Designing an antibody Fv against the PH domain of CG43867

The binder covers a patch of strands and adjoining loops on the PH domain of CG43867, an uncharacterized Drosophila melanogaster protein. This surface mixes aromatic and aliphatic side chains with lysines, arginines and a few acidic residues.

Target sequence: SLEKMGHLAKLGGKLKTWRKRWFVLKNGSLNYWKSQHDVQRKPQGQIQLDEVCRINRAEGASTFEIDTGKKVYYLTADSHATMDDWIRVLQNVQR

Starting binder: VH: QVQLVQSGAEVKKPGASVKVSCKAFGYTSTVAEIHWVRQAPGQGLEWVGWIENFLGFINYAQKFQGRVTMTRDTSISTAYMELSRLRSDDTAVYYCARTEFEPFPTEIWGQGTMVTVSS VL: DIQMTQSPSSVSASVGDRVTIACRASESVIDELNWYQQRPGKAPQLLIYAADSLQSGVPSRFSGSGSGTDFTLTINSLQPEDFATYYCQQLYQIPLTFGGGTKLEIK

Every structure and every effect on binding described here comes from computational prediction, not measurement. Numbering is sequential along each chain, and binder residues are marked VH or VL. Each trial modifies the parent, meaning the best design so far.

1. Does binding to the target fall after VH Glu102Asn? Result: No, predicted binding rises sharply, and this design becomes the parent. Both side chains at this CDR-H3 position only graze target Asp78, so the contacts do not explain the gain. Removing a negative charge near that aspartate may relieve repulsion.

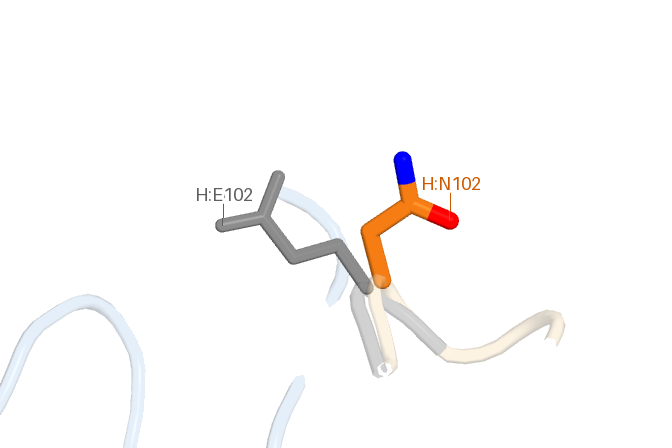
VH Glu102Asn is shown with the old side chain gray and the new one orange, and no target residue (blue in close-ups) is near enough to draw. Each close-up shows one of several predicted models, with close polar atoms joined by dashes; only those that persist from model to model count as bonds in the text.

2. Is VH Phe104Asp/Pro105His with VL Tyr92Met positive, negative or neutral for affinity? Result: Strongly negative, the prediction says. VH Phe104 lies against target His7 and Lys20, and VH Pro105 brushes that lysine, but neither replacement keeps a steady contact. VL 92 still skims target Leu15. VH Pro103 also loses target His7 and Leu8, suggesting a disturbed CDR-H3, though no single substitution can be blamed.

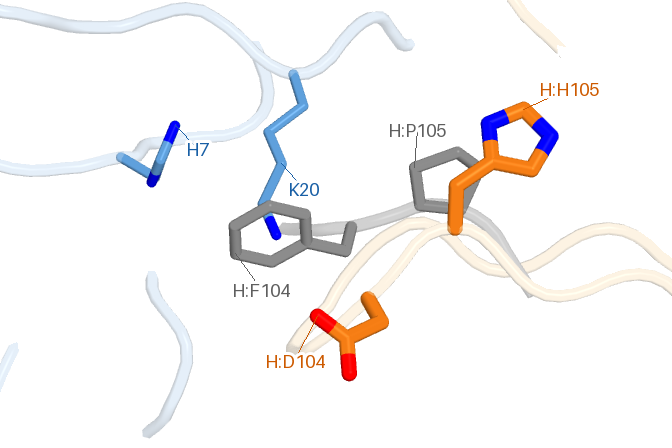
VH Phe104Asp/Pro105His is shown with target His7 and Lys20.

3. What happens to binding when the binder carries VH Phe54Tyr/Leu55Tyr/Phe104Leu? Result: Modelled binding deteriorates greatly. In CDR-H2, VH Phe54 nestles among target Trp18, Glu59, Thr63 and Tyr74, whereas tyrosine meets Ala58 and Ala61 and hydrogen-bonds to the Glu59 backbone. VH Tyr55 reaches target Trp18 and Glu65 but gives up Leu11, and VH Leu104 loses target His7. The new contacts apparently cannot replace the original packing.

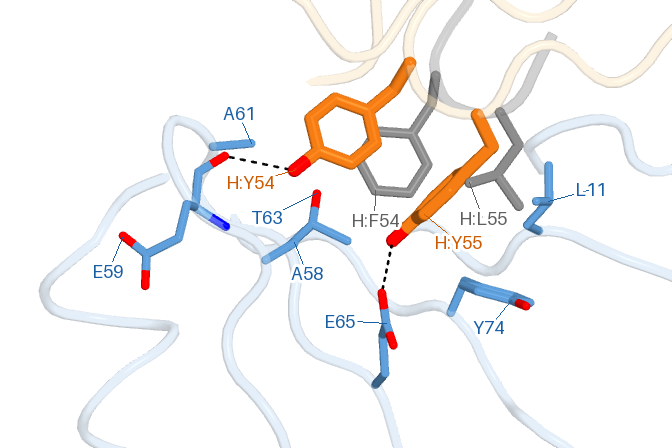
VH Phe54Tyr/Leu55Tyr appears among target Leu11, Ala58, Glu59, Ala61, Thr63, Glu65 and Tyr74.

4. Does VH Trp50Met with VL Asp31Glu/Tyr92Phe make the binder stickier? Result: Yes, it is predicted to be stickier, and all three substitutions pass into the parent. VH Met50 rests on target Thr17 as tryptophan does. VL Glu31 keeps contact with target Lys34 but loses the salt bridge, and VL 92 remains at the fringe of target Leu15. These contacts neither explain the gain nor single out its source.

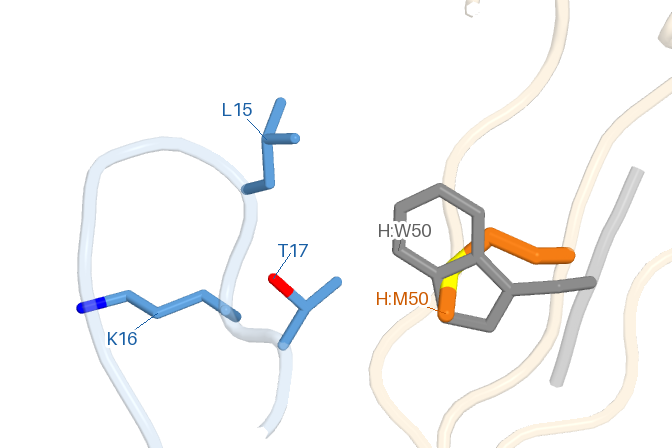
VH Trp50Met is shown beside target Leu15, Lys16 and Thr17.

5. Does binding go down after VH Phe54Trp/Phe101Val with VL Leu91Trp? Result: Yes, computed binding drops steeply. VH Trp54 adds target Ala58 and a hydrogen bond to the Glu59 backbone, while VH Val101 adds target Arg19 and Lys20. However, VL 91 trades its backbone hydrogen bond to target Arg19 for packing, and VH Glu52 and Leu55 lose target Leu11. The bulky rings may displace their neighbours.

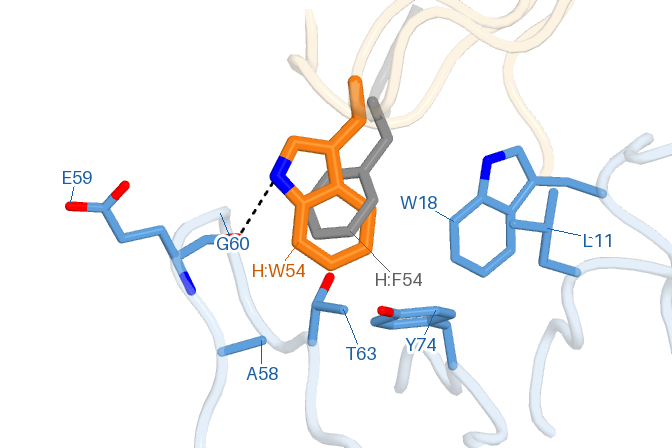
VH Phe54Trp appears with target Leu11, Trp18, Ala58, Glu59, Thr63 and Tyr74.

6. How does VH Phe54Tyr/Phe57Ile with VL Leu91Asn rate for affinity: positive, negative or neutral? Result: Negative, as modelled. VH Tyr54 keeps the phenylalanine's partners and hydrogen-bonds to the target Glu59 backbone, and VL Asn91 retains the backbone bond to target Arg19. VH Ile57 holds target Lys16 but loses Leu11. That loss, or the cost of burying polar groups, could account for the decline.

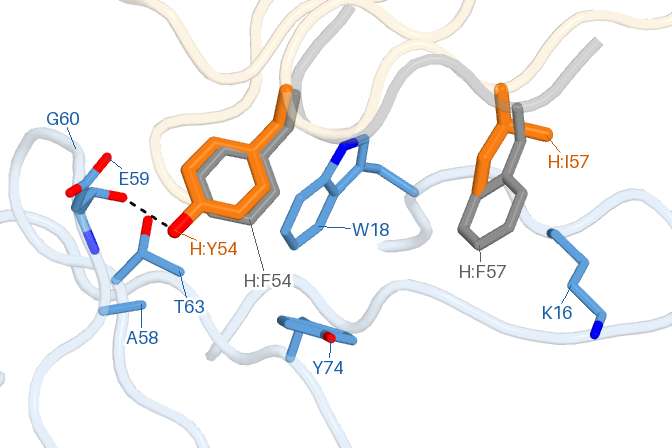
VH Phe54Tyr/Phe57Ile is drawn with target Lys16, Trp18, Glu59, Thr63 and Tyr74.

7. What becomes of binding with VH Pro103Ser? Result: It is expected to deteriorate severely. This CDR-H3 proline sits against target His7, Leu8, Ala9 and Asp78, while serine merely grazes the aspartate. The lone substitution isolates the proline's importance. Its ring probably supplies both a nonpolar surface and a constraint on the loop's shape.

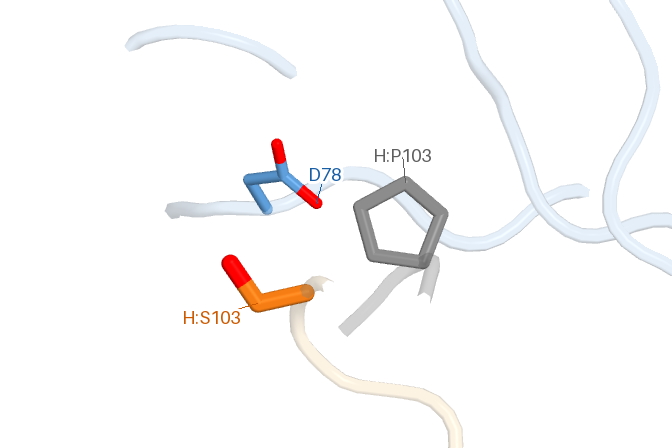
VH Pro103Ser is shown near target Asp78, with the old binder laid onto the new pose.

8. Does VH Asn59Asp make the binder stickier? Result: No, predicted binding is about equal, and the parent stays. The CDR-H2 asparagine hydrogen-bonds to the backbone of target Leu15, which aspartate, lacking an amide donor, only brushes. VH Phe57 also loses target Leu11, and VL Ile94 loses target Leu15, so these contacts seem dispensable here.

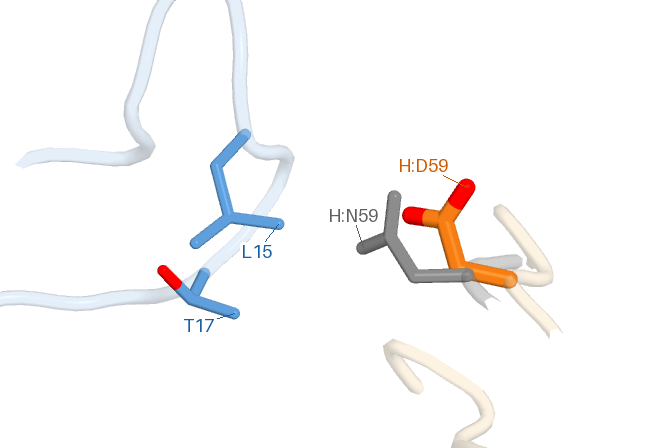
VH Asn59Asp appears beside target Leu15 and Thr17.

9. Does binding weaken after VH Phe104Val with VL Glu31Asp/Phe92Asn? Result: No, computed binding stays level, and none of these is kept. The smaller VH Val104 loses target His7 and hardly reaches Lys20. Meanwhile VL Asp31 restores the salt bridge to target Lys34, VL Tyr49 gains a hydrogen bond to target Lys20, and VL 92 remains peripheral. Gains and losses may cancel, or each may be small.

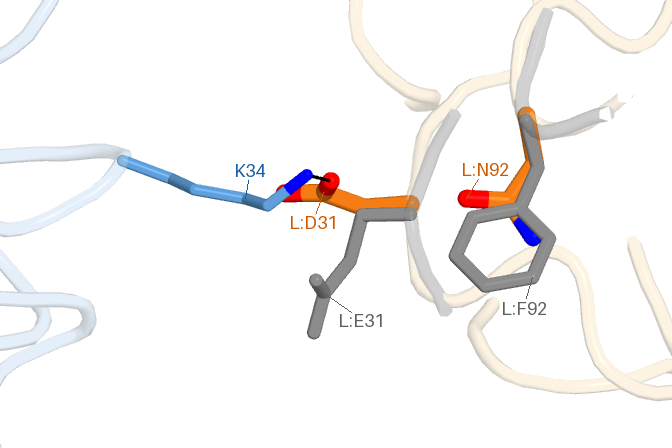
VL Glu31Asp/Phe92Asn is shown with target Lys34.

10. Is VH Phe57Asn positive, negative or neutral for affinity? Result: Neutral in the prediction, so the parent is unchanged. Asparagine gives up the ring's contact with target Leu11 but still lies against Lys16 and hydrogen-bonds to its backbone. A polar contact apparently serves as well as aromatic packing at this CDR-H2 position.

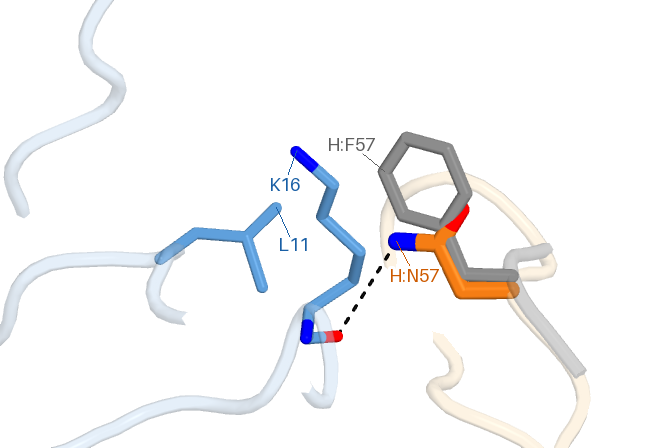
VH Phe57Asn is drawn with target Leu11 and Lys16.

11. What happens to binding when the binder carries VH Phe104Asp alone? Result: It is predicted to stay level, and phenylalanine is retained. Aspartate loses target His7 but forms a salt bridge with Lys20, a plausible compensation. The loss in trial 2 may therefore stem from the other substitutions or their combination, although the parent differs.

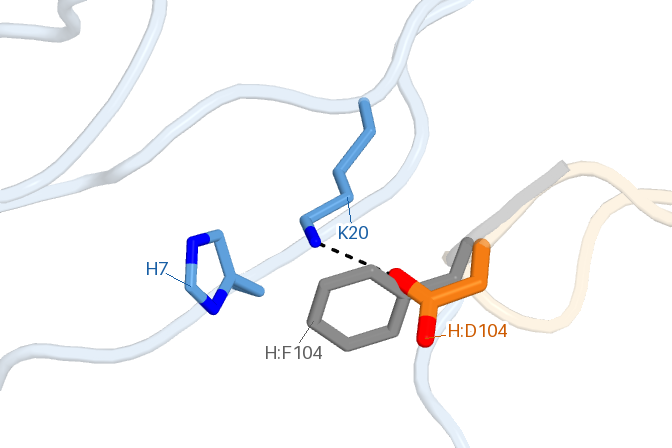
VH Phe104Asp appears beside target His7 and Lys20.

12. Is the binder stickier with VH Glu33Gln? Result: No, it is about equally sticky as modelled, and glutamate stays. In CDR-H1, glutamine preserves the contact with target Thr17 and the hydrogen bond to the Trp18 backbone, though it no longer presses against that tryptophan. The negative charge seems unnecessary when reach and hydrogen bonding remain.

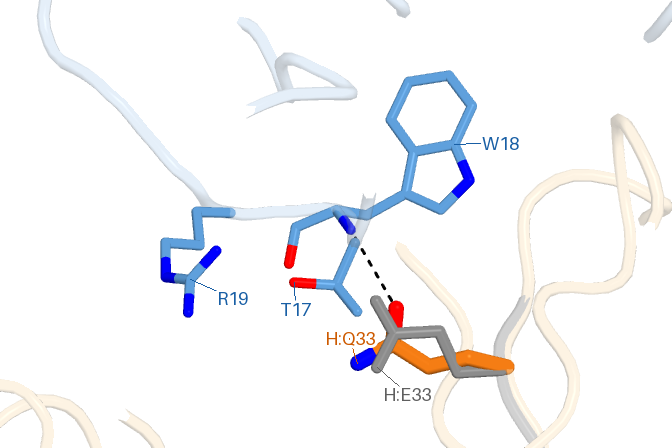
VH Glu33Gln is shown with target Thr17, Trp18 and Arg19.

13. Does binding fall after VH Glu33Thr/Leu55Trp/Phe101Tyr? Result: Yes, predicted binding falls a long way. The short VH Thr33 loses the hydrogen bond to the target Trp18 backbone, while VH Tyr101 adds target Ala9. VH Trp55 leaves target Leu11 and spreads over Trp18, Ala58, Thr63 and Tyr74. It may crowd out VH Phe54, which loses target Trp18, Glu59 and Tyr74, but the substitutions are not tested separately.

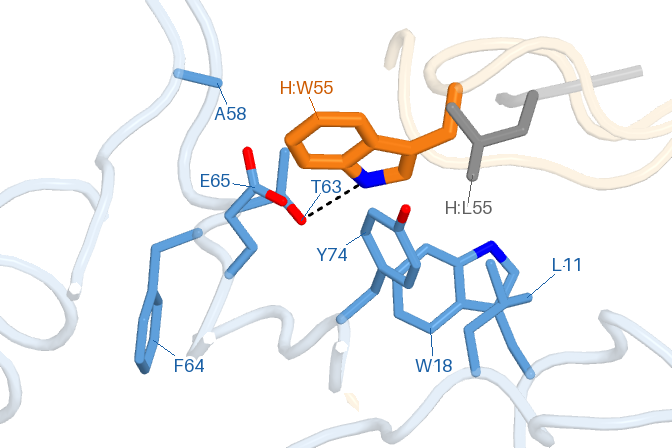
VH Leu55Trp appears among target Leu11, Trp18, Ala58, Thr63 and Tyr74.

14. How does VL Glu32Asp rate for affinity: positive, negative or neutral? Result: Its computed effect is neutral, and it is not carried forward. The CDR-L1 glutamate lies along target Arg19 and forms salt bridges with both Arg19 and Arg21. The shorter aspartate keeps only the bridge to target Arg19, which appears sufficient.

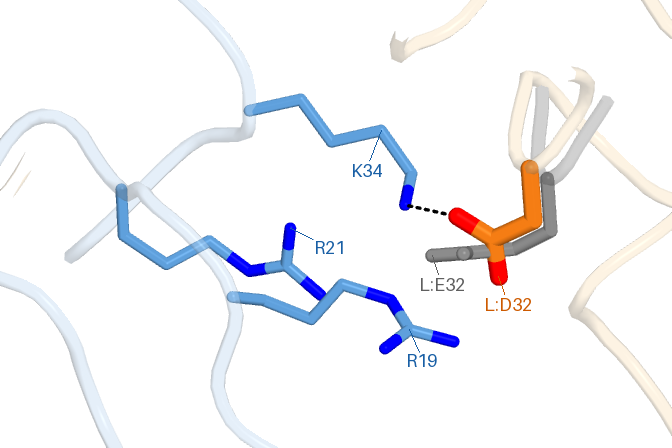
VL Glu32Asp is drawn with target Arg19, Arg21 and Lys34.

15. What happens to binding with VH Ala32Trp/Pro103Met and VL Phe92Leu? Result: Modelled binding deteriorates sharply. VH Met103 loses target His7, Leu8 and Ala9 and scarcely meets Asp78. VH Trp32 finds no lasting partner, whereas alanine brushes target Trp18, and VL 92 stays marginal. Given trial 7, losing the proline is the likeliest cause, though the other substitutions may contribute.

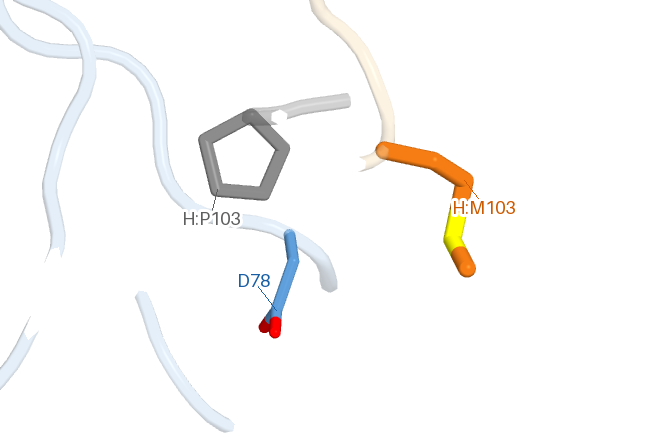
VH Pro103Met is shown near target Asp78, with the old binder laid onto the new pose.

The best design overall comes from trial 4 and carries VH Trp50Met/Glu102Asn with VL Asp31Glu/Tyr92Phe. It is predicted to bind far better than the starting binder, and its interface is modelled with confidence.

Final binder: VH: QVQLVQSGAEVKKPGASVKVSCKAFGYTSTVAEIHWVRQAPGQGLEWVGMIENFLGFINYAQKFQGRVTMTRDTSISTAYMELSRLRSDDTAVYYCARTEFNPFPTEIWGQGTMVTVSS VL: DIQMTQSPSSVSASVGDRVTIACRASESVIEELNWYQQRPGKAPQLLIYAADSLQSGVPSRFSGSGSGTDFTLTINSLQPEDFATYYCQQLFQIPLTFGGGTKLEIK

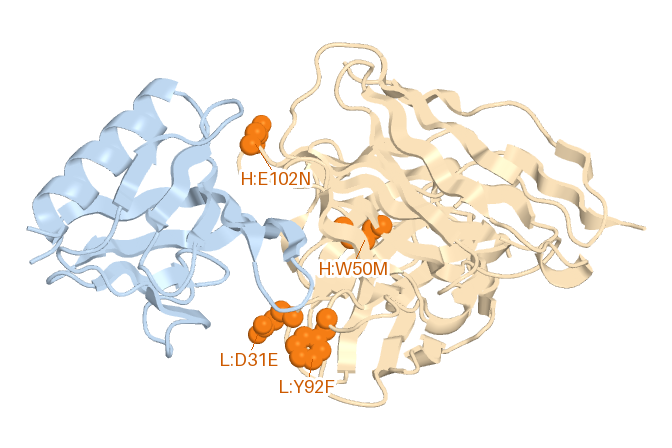
The final complex shows the target in pale blue, the binder in pale orange and side chains that differ from the start as orange spheres.

The predictions favor a binder that surrounds target Trp18 and covers nearby Leu11 and Tyr74. VH Val31, Phe54, Leu55 and Phe101 provide nonpolar packing, while VH Glu52 and either glutamate or glutamine at VH 33 provide hydrogen bonds. The clearest preferences lie in CDR-H3: proline at VH 103 against target His7, Leu8 and Ala9, and neutral asparagine over glutamate at VH 102 near target Asp78. The favored design meets target Arg19 with a backbone hydrogen bond from VL Leu91 and an acid at VL 32, where either length serves. VH Met50 with VL Glu31 and Phe92 is supported only as a group.

There is more freedom at VH 57, 59 and 104, which accept asparagine, aspartate and aspartate respectively with little predicted change. The predictions argue against replacing VH Pro103. They also disfavor every design that enlarges VH Phe54 or Leu55, even when it adds hydrogen bonds, although those substitutions always come with others.